Substitutions in a minibinder against a Jannaschia DUF2383 protein

The target is a DUF2383 domain-containing protein from an unclassified Jannaschia, and the sequence used may be just one domain of it.

Target sequence: MATPAVSALHSVNSAINDVLSGYETLKDRAQSEILGIARDLDALHRQHAAAIQARLAAHGEATDDGSVRGTVNKAATTLRDWVGSLDADALSFVRMGEEMLLGVYDSALKNWDAADGPEDRALVAEQHAELDARVKALPKS

Starting binder, 75 residues: DSFSERYAKNLVKFLIKEIKKRYKRAKAAGDKKGMRKARKDFRKLYEDFKGAFDEEFEEYLEREYEEFKEETYND

Computed backbone of the complex, before any changes:
Amino acid sequence: MATPAVSALHSVNSAINDVLSGYETLKDRAQSEILGIARDLDALHRQHAAAIQARLAAHGEATDDGSVRGTVNKAATTLRDWVGSLDADALSFVRMGEEMLLGVYDSALKNWDAADGPEDRALVAEQHAELDARVKALPKS
Amino acid sequence: DSFSERYAKNLVKFLIKEIKKRYKRAKAAGDKKGMRKARKDFRKLYEDFKGAFDEEFEEYLEREYEEFKEETYND
């Protein structure tokens, strides 16, 4: 049975990777302002995922992209095939995905005893605070 | 549902919303090629994702597709 720390790290890692699948399309098609936002969030997510994966590796854990992520990738690929389909709604798409990801961080931290893996919990809490600040700074729709 | 499934469902819902907007813009502009393309894209979306999720989402997807076909049939 996975410890709370390992379970939380896996949950956050999986969610980040799913959100990153959605960003591949935005990086190619967004208007210049939204493109900058998408690039910045994509970079933040990659930085966050790398740190979590390093902690998972320290626990002897492998990361798995499983069959469930295939459905996300299929949906993201479909979005990419529709050239010129993104417009003023790109921001609402970004906000939707980021708020779902914040929810994963919240749930992980709420269920996480501070005595269990305090270094891992601090990392996840720091990432949560950084993401929350970025989402709150997003332009109004 | 797992996070991945919920996120994928929301992606599909977003795609449906975008197709509907594309169709409306094409119709307002008299762009019949754009209208036909939007109908084709919705059909492809339906074919690509039918059976991919739970029964509740399948009913939602089928309802959205049938409604879109009916609303756009004679345009």

The site is a largely helical surface, formed by the target's stretch from Ala15 to Val19 and a longer one from Val68 to Val104. The binder lays its first helix along it, with support from its second helix and a loop. Every structure and binding outcome here comes from computational prediction, and none has been measured. Each design is built on and compared with the reference, meaning the best binder so far, which is initially the starting sequence.

What does p.Tyr7Pro do in the binder's first helix? The design is predicted to bind more weakly, and its position on the target becomes uncertain. In the reference, Tyr7 rests against the target's Asp18, Val19, Val72, Met96, Gly97 and Met100. Proline cannot span that surface and has no backbone NH for helical hydrogen bonding, so both packing and helix probably suffer.

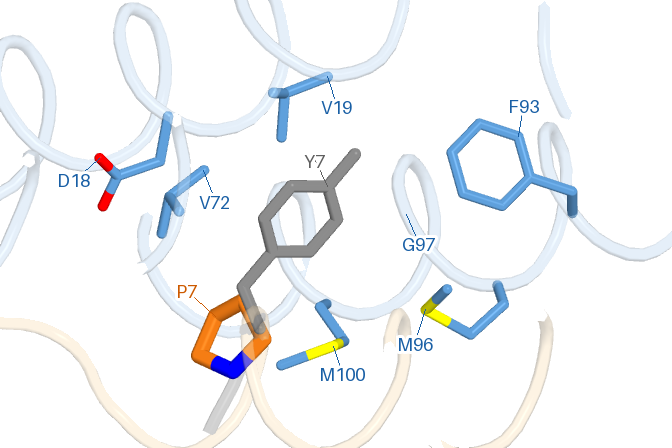
Here p.Tyr7Pro is overlaid on the reference pose near target Asp18, Val19, Val72 and Met100, with the old side chain gray, the new one orange and target residues blue. Throughout, dashed lines are the polar contacts of just the one model drawn; a bond that most other predictions lack is treated as absent in the text.

How about p.Arg25Ser, farther along that helix? Predicted binding is about the same. Neither arginine nor serine keeps a steady contact with the target, which probably explains the indifference, although binder Ser4 slips off target Val68.

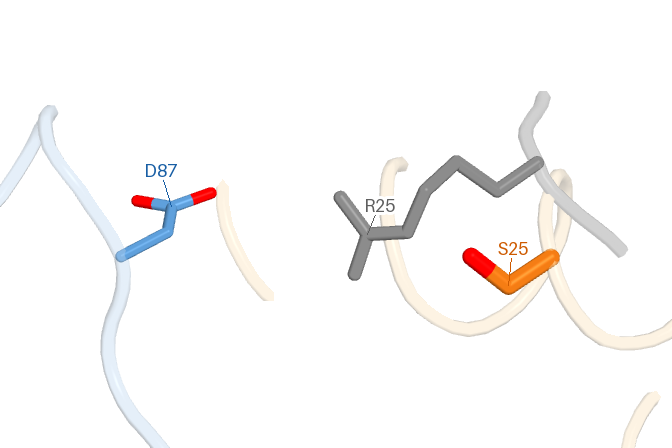
The p.Arg25Ser substitution is shown with target Asp87.

What follows from p.Arg6Ile + p.Leu11Pro? This design is predicted to bind much more weakly, with no reliable placement. Binder Arg6 only grazes the target's Met100, whereas Leu11 packs against its Ala75 and Phe93. A proline interrupting the helix at a hydrophobic contact is the likelier culprit, but neither substitution is tested alone.

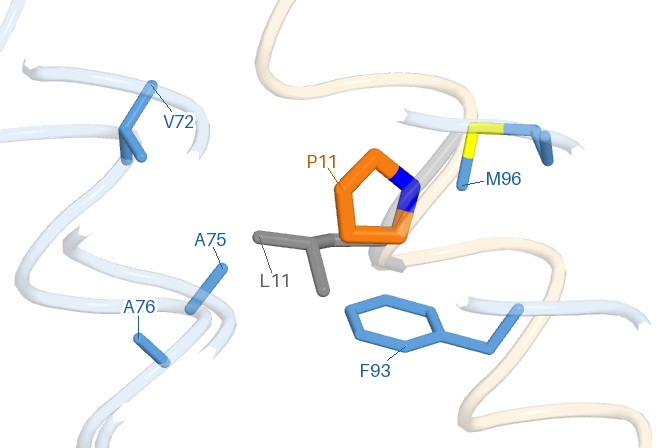
The p.Leu11Pro substitution is overlaid on the reference pose near target Ala75 and Phe93.

What happens with p.Ser4Trp + p.Leu11Trp? The pair is predicted to bind more weakly, and the pose is doubtful. Binder Ser4 normally hydrogen-bonds to target Asp18 and touches Val68, while Leu11 fits against Ala75 and Phe93. Large indole rings might crowd either spot, and their effects cannot be separated here.

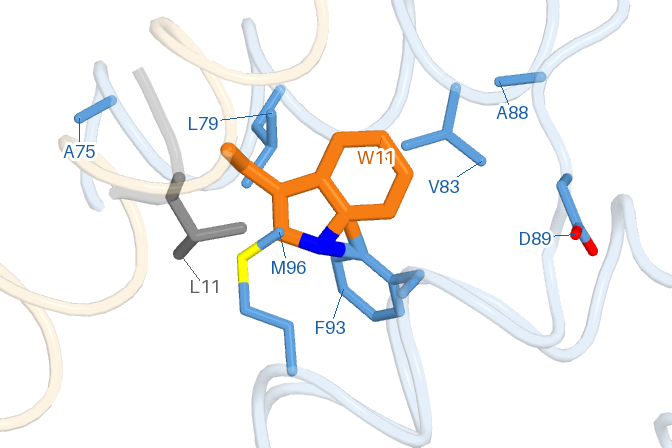
The p.Leu11Trp substitution appears among target Ala75, Leu79, Phe93 and Met96.

What does the second helix make of p.Phe49Trp? Predicted binding is essentially unchanged. Tryptophan lies against the target's Lys74 and Ala75 just as phenylalanine does, while binder Ala8 loses touch with Val72. There seems to be room for a larger ring, but it finds no new partner.

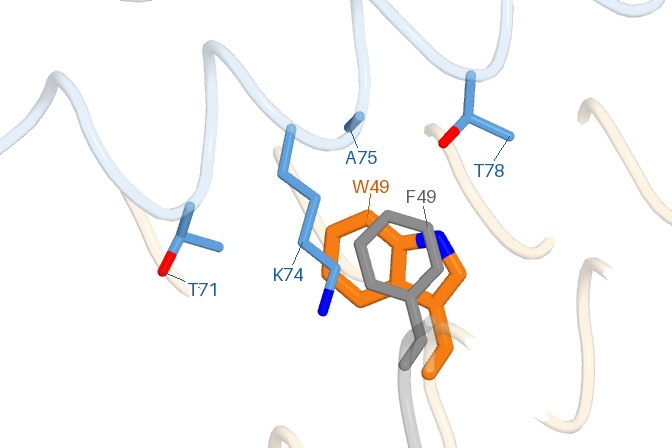
The p.Phe49Trp substitution is drawn beside target Thr71, Lys74, Ala75 and Thr78.

How does p.Ser4Leu fare? It is predicted to bind more weakly, without a dependable pose. Leucine cannot reproduce serine's hydrogen bond to target Asp18, and placing a hydrocarbon beside that carboxylate is plausibly unfavorable.

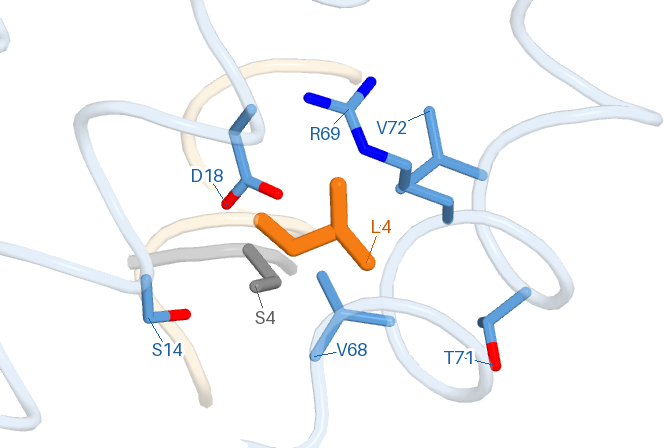
The p.Ser4Leu substitution is shown near target Asp18, Val68 and Val72.

And p.Phe49Tyr? The prediction stays about level with the reference. Tyrosine retains the packing on target Lys74 and Ala75 and adds a hydrogen bond to the Ala75 backbone. Elsewhere, binder Tyr7 trades Met96 for Phe93, and Lys44 replaces Leu15 against target Trp82. A new hydrogen bond need not bring a net gain, perhaps because the hydroxyl must give up water to form it.

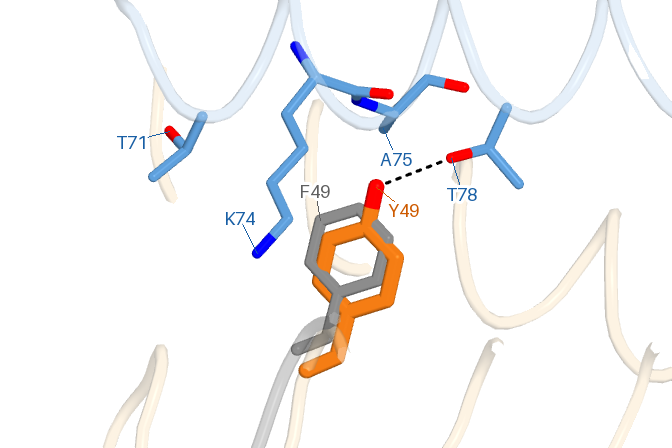
The p.Phe49Tyr substitution sits beside target Lys74, Ala75 and Thr78.

What comes of p.Phe14Leu, midway along the first helix? The design is predicted to bind about as tightly as the reference. Phenylalanine contacts the target's Leu79, Leu86, Asp89 and Phe93, whereas leucine meets Ser92 and Met96 in a shifted pose. Binder Leu15 picks up Leu86 as Tyr7 leaves Asp18 and Val19, so gains and losses may cancel.

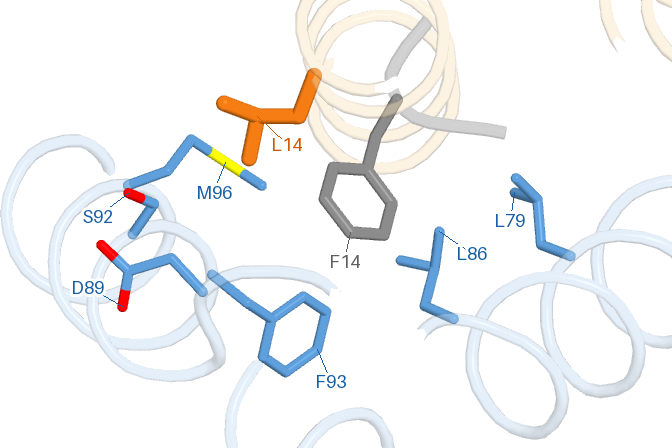
The p.Phe14Leu substitution is drawn with target Leu79, Leu86, Ser92, Phe93 and Met96.

What is the effect of p.Ala8Tyr? This binder is predicted to bind more weakly, and it cannot be placed with confidence. Ala8 sets its methyl group against the target's Thr71 and Val72. That close approach probably leaves too little space for a ring.

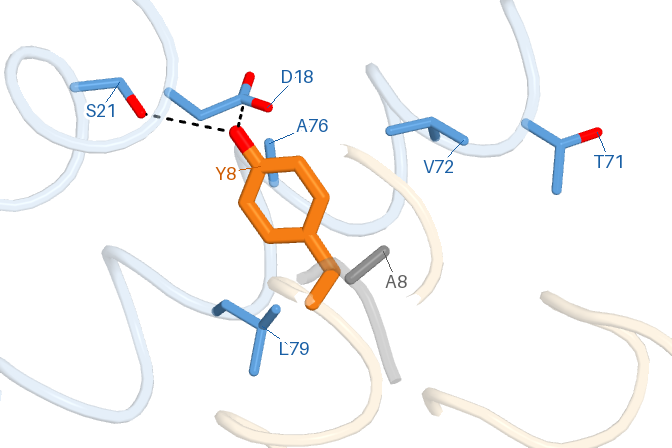
The p.Ala8Tyr substitution appears near target Asp18, Thr71 and Val72.

What about p.Ala8Trp? It too is predicted to bind more weakly, again with an uncertain pose. Tryptophan is bulkier still, supporting the inference that target Thr71 and Val72 need a small side chain opposite them.

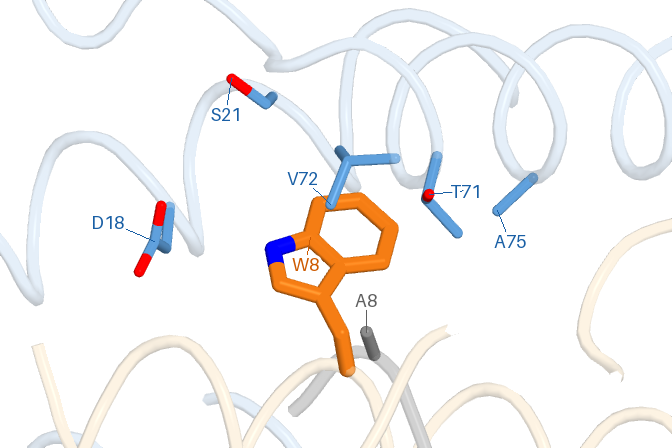
The p.Ala8Trp substitution is shown with target Thr71, Val72 and Ala75.

Where does p.Asn10Ser + p.Leu15Tyr lead? The design is predicted to bind far more weakly, and no trustworthy pose emerges. Binder Asn10 lies against target Met96 and Met100, and Leu15 nestles among Thr78, Leu79 and Trp82. Serine may fall short of the methionines, and tyrosine may overfill the leucine's space; either or both could be responsible.

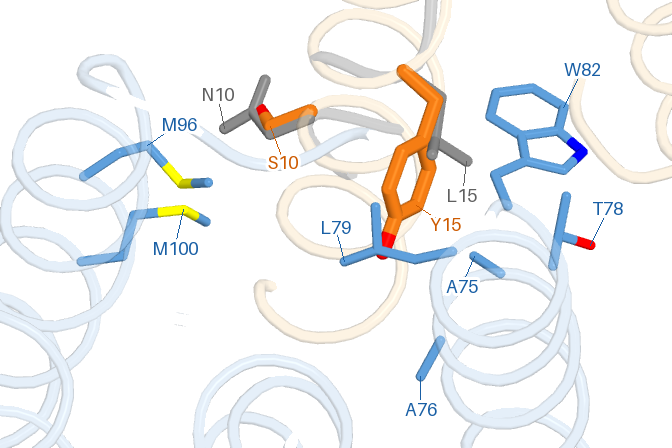
The pair p.Asn10Ser + p.Leu15Tyr is overlaid on the reference pose near target Thr78, Leu79, Trp82, Met96 and Met100.

How does the binder respond to p.Ser4Met? It is predicted to bind more weakly, with its placement in doubt. Methionine is more flexible than leucine, but is likewise a poor substitute for serine's hydrogen bond to target Asp18.

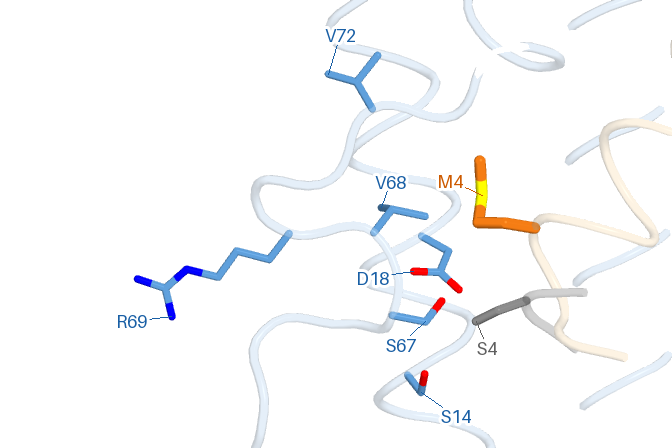
The p.Ser4Met substitution is drawn near target Asp18, Val68 and Val72.

What does p.Arg25Lys bring? There is no appreciable change in predicted binding. Lysine keeps the positive charge and, like arginine and serine, makes no lasting contact with the target.

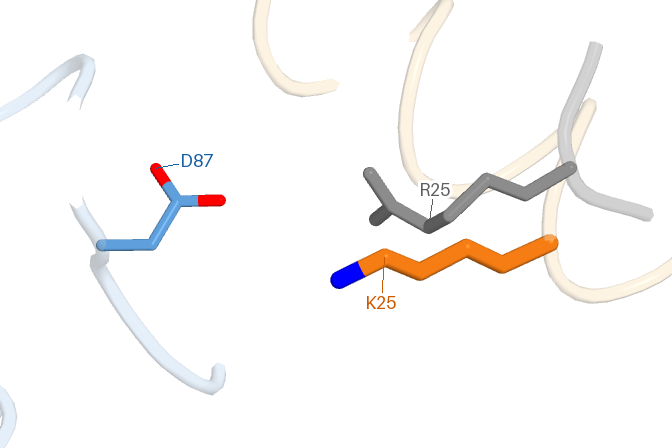
The p.Arg25Lys substitution appears with target Asp87.

What happens near the binder's N terminus with p.Phe3His? Predicted binding remains comparable. Phe3 covers the target's Ala15, Asp18, Val19, Met100 and Val104, while the more polar histidine meets Ser11 in a shifted pose. Binder Ser4 loses its hydrogen bond to Asp18, but Arg6 reaches Val104 and Phe14 gains Ala88 and Met96, which may compensate.

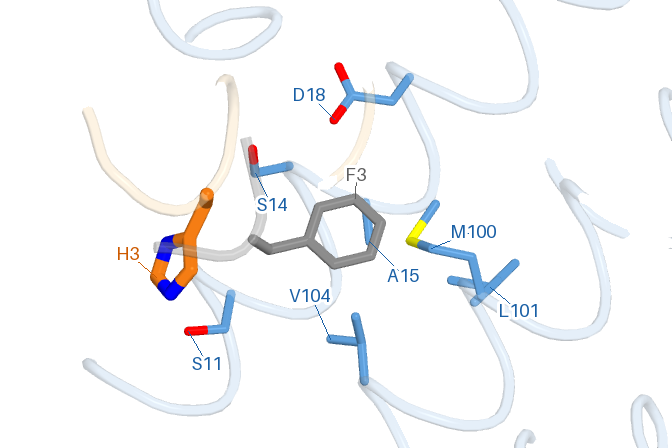
The p.Phe3His substitution is shown among target Ser11, Ala15, Asp18, Met100 and Val104.

And what of p.Ser4Arg? This design is predicted to bind about as well as the reference. Arginine forms a salt bridge with target Asp18 in place of serine's hydrogen bond. The pose shifts, taking binder Ala8 off Thr71 and Val72 and bringing Arg22 onto Leu86. Since long arginine is tolerated where leucine and methionine are not, polarity appears to matter more than size here.

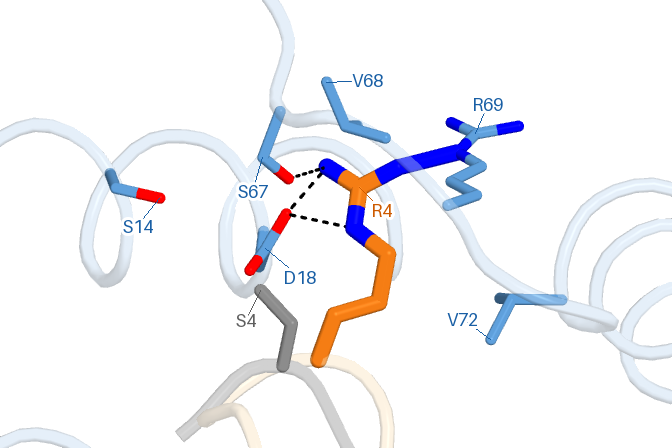
The p.Ser4Arg substitution is drawn beside target Ser14, Asp18 and Val68.

What does p.Phe53Tyr do in the binder's loop? The design is predicted to bind more tightly and becomes the reference. Phenylalanine simply packs against target Thr71, whereas tyrosine hydrogen-bonds to that residue's backbone, plausibly anchoring the loop. Other contacts adjust too: binder Ser4 moves from Val68 to Thr71, Arg6 settles on Met100, and Tyr7 exchanges Met96 for Phe93.

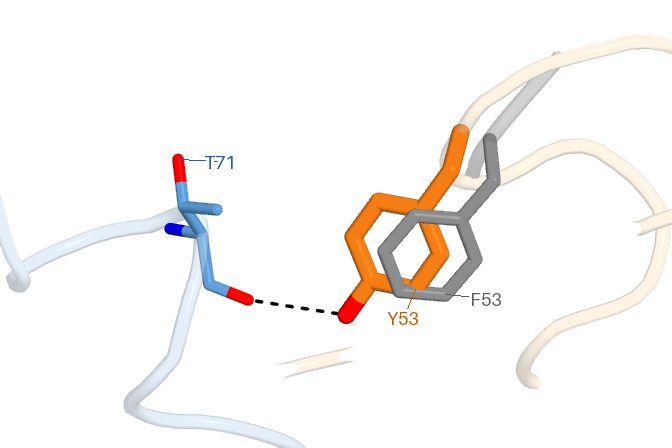
The p.Phe53Tyr substitution is shown with target Thr71.

With Tyr53 in place, what follows from p.Glu18Gln? The binder is predicted to bind more tightly, so this substitution is carried forward too. Binder Glu18 packs on target Leu86 but holds its negative charge near Asp89. Neutral glutamine keeps the packing and hydrogen-bonds to Asp87, which binder Lys21 now also touches. Relief of repulsion at this acidic patch is a likely explanation.

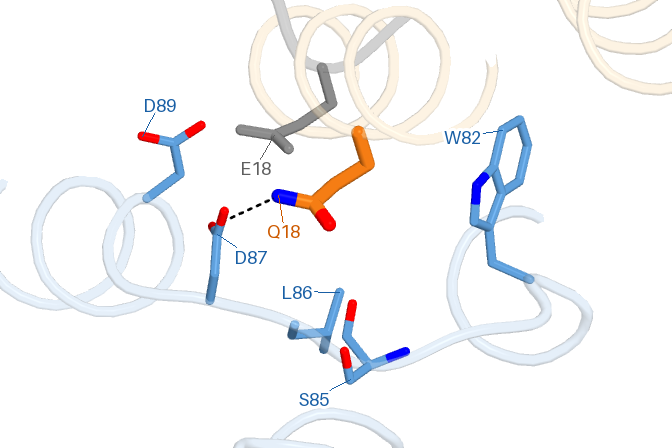
The p.Glu18Gln substitution appears beside target Leu86, Asp87 and Asp89.

How does p.Asp41Ser play out in the second helix? Predicted binding hardly moves, and the reference stands. Aspartate rests against target Trp82, which the shorter serine only brushes. Binder Lys21 also leaves Asp87, and Tyr7 loses a hydrogen bond to the Val19 backbone. These contacts appear to contribute little on balance.

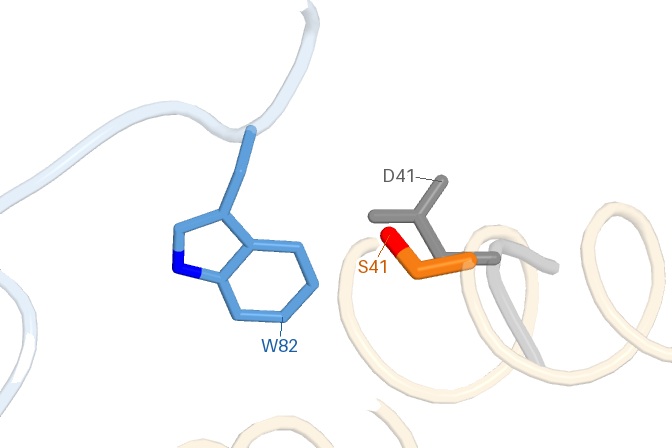
The p.Asp41Ser substitution is drawn with target Trp82.

What comes of p.Phe14Leu + p.Lys17Phe? This design is predicted to bind much more tightly and takes over as the reference. Leu14 keeps phenylalanine's contacts with target Leu79, Leu86, Ala90 and Phe93, giving up Asp89. Phe17 packs against Asp89 and Phe93, where lysine only skims Asp89. Binder Lys13 also reaches Phe93 and Asn10 hydrogen-bonds to its backbone, while Tyr7 leaves it.

The smaller leucine may make room for the new ring to enclose target Phe93. Although p.Phe14Leu alone is neutral in the starting sequence, p.Lys17Phe is never tested alone, so the gain belongs to the pair.

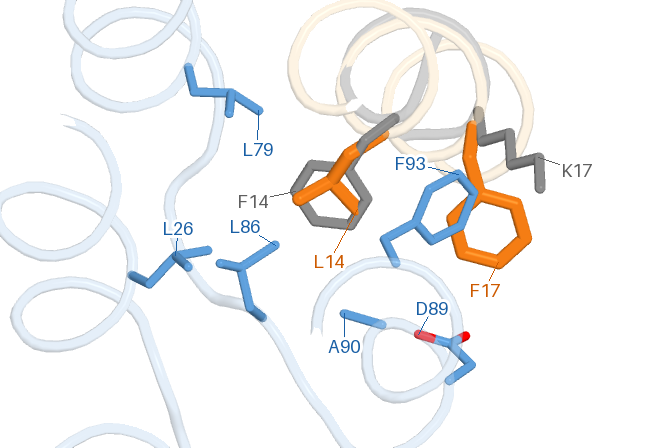
The pair p.Phe14Leu + p.Lys17Phe is shown among target Leu79, Leu86, Asp89, Ala90 and Phe93.

The best design overall is therefore p.Phe14Leu + p.Lys17Phe + p.Glu18Gln + p.Phe53Tyr. It is predicted to bind much more tightly than the starting binder, with a confidently modelled interface.

Final sequence: DSFSERYAKNLVKLLIFQIKKRYKRAKAAGDKKGMRKARKDFRKLYEDFKGAYDEEFEEYLEREYEEFKEETYND

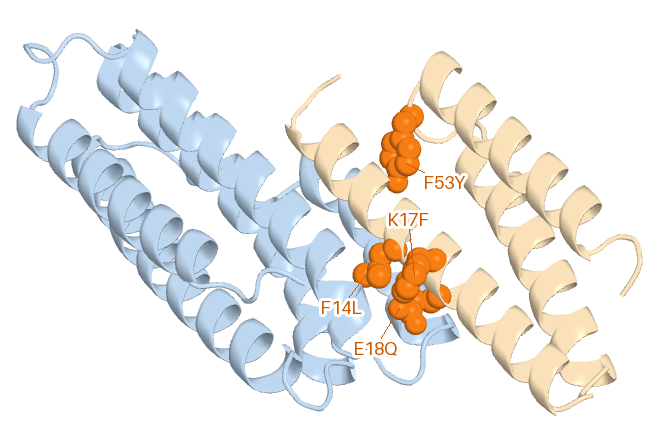
The whole final complex has the target in pale blue, the binder in pale orange and the side chains that differ from the start as orange spheres.

So what does this target want from a binder? The predictions favor an unbroken first helix with a hydrophobic face. On the binder, Tyr7 covers target Val19 and Val72, Leu11 meets Ala75, and Leu15 fits against Leu79 and Trp82, while Leu14 and Phe17 together pack around Phe93. Phe3 adds broad packing, though histidine is tolerated there.

They also favor a small residue at binder position 8, a polar partner for target Asp18 at position 4, neutral glutamine at 18 near the target's Asp87 and Asp89, and tyrosine at 53 to reach the Thr71 backbone. Position 49 accepts phenylalanine, tyrosine or tryptophan, and the substitutions tried at 25 and 41 make little difference.

The predictions argue against proline in the contact helix, large rings at 8, nonpolar side chains at 4 and a negative charge at 18. Larger rings at 11 and 15 also look unfavorable, although that evidence comes only from paired substitutions.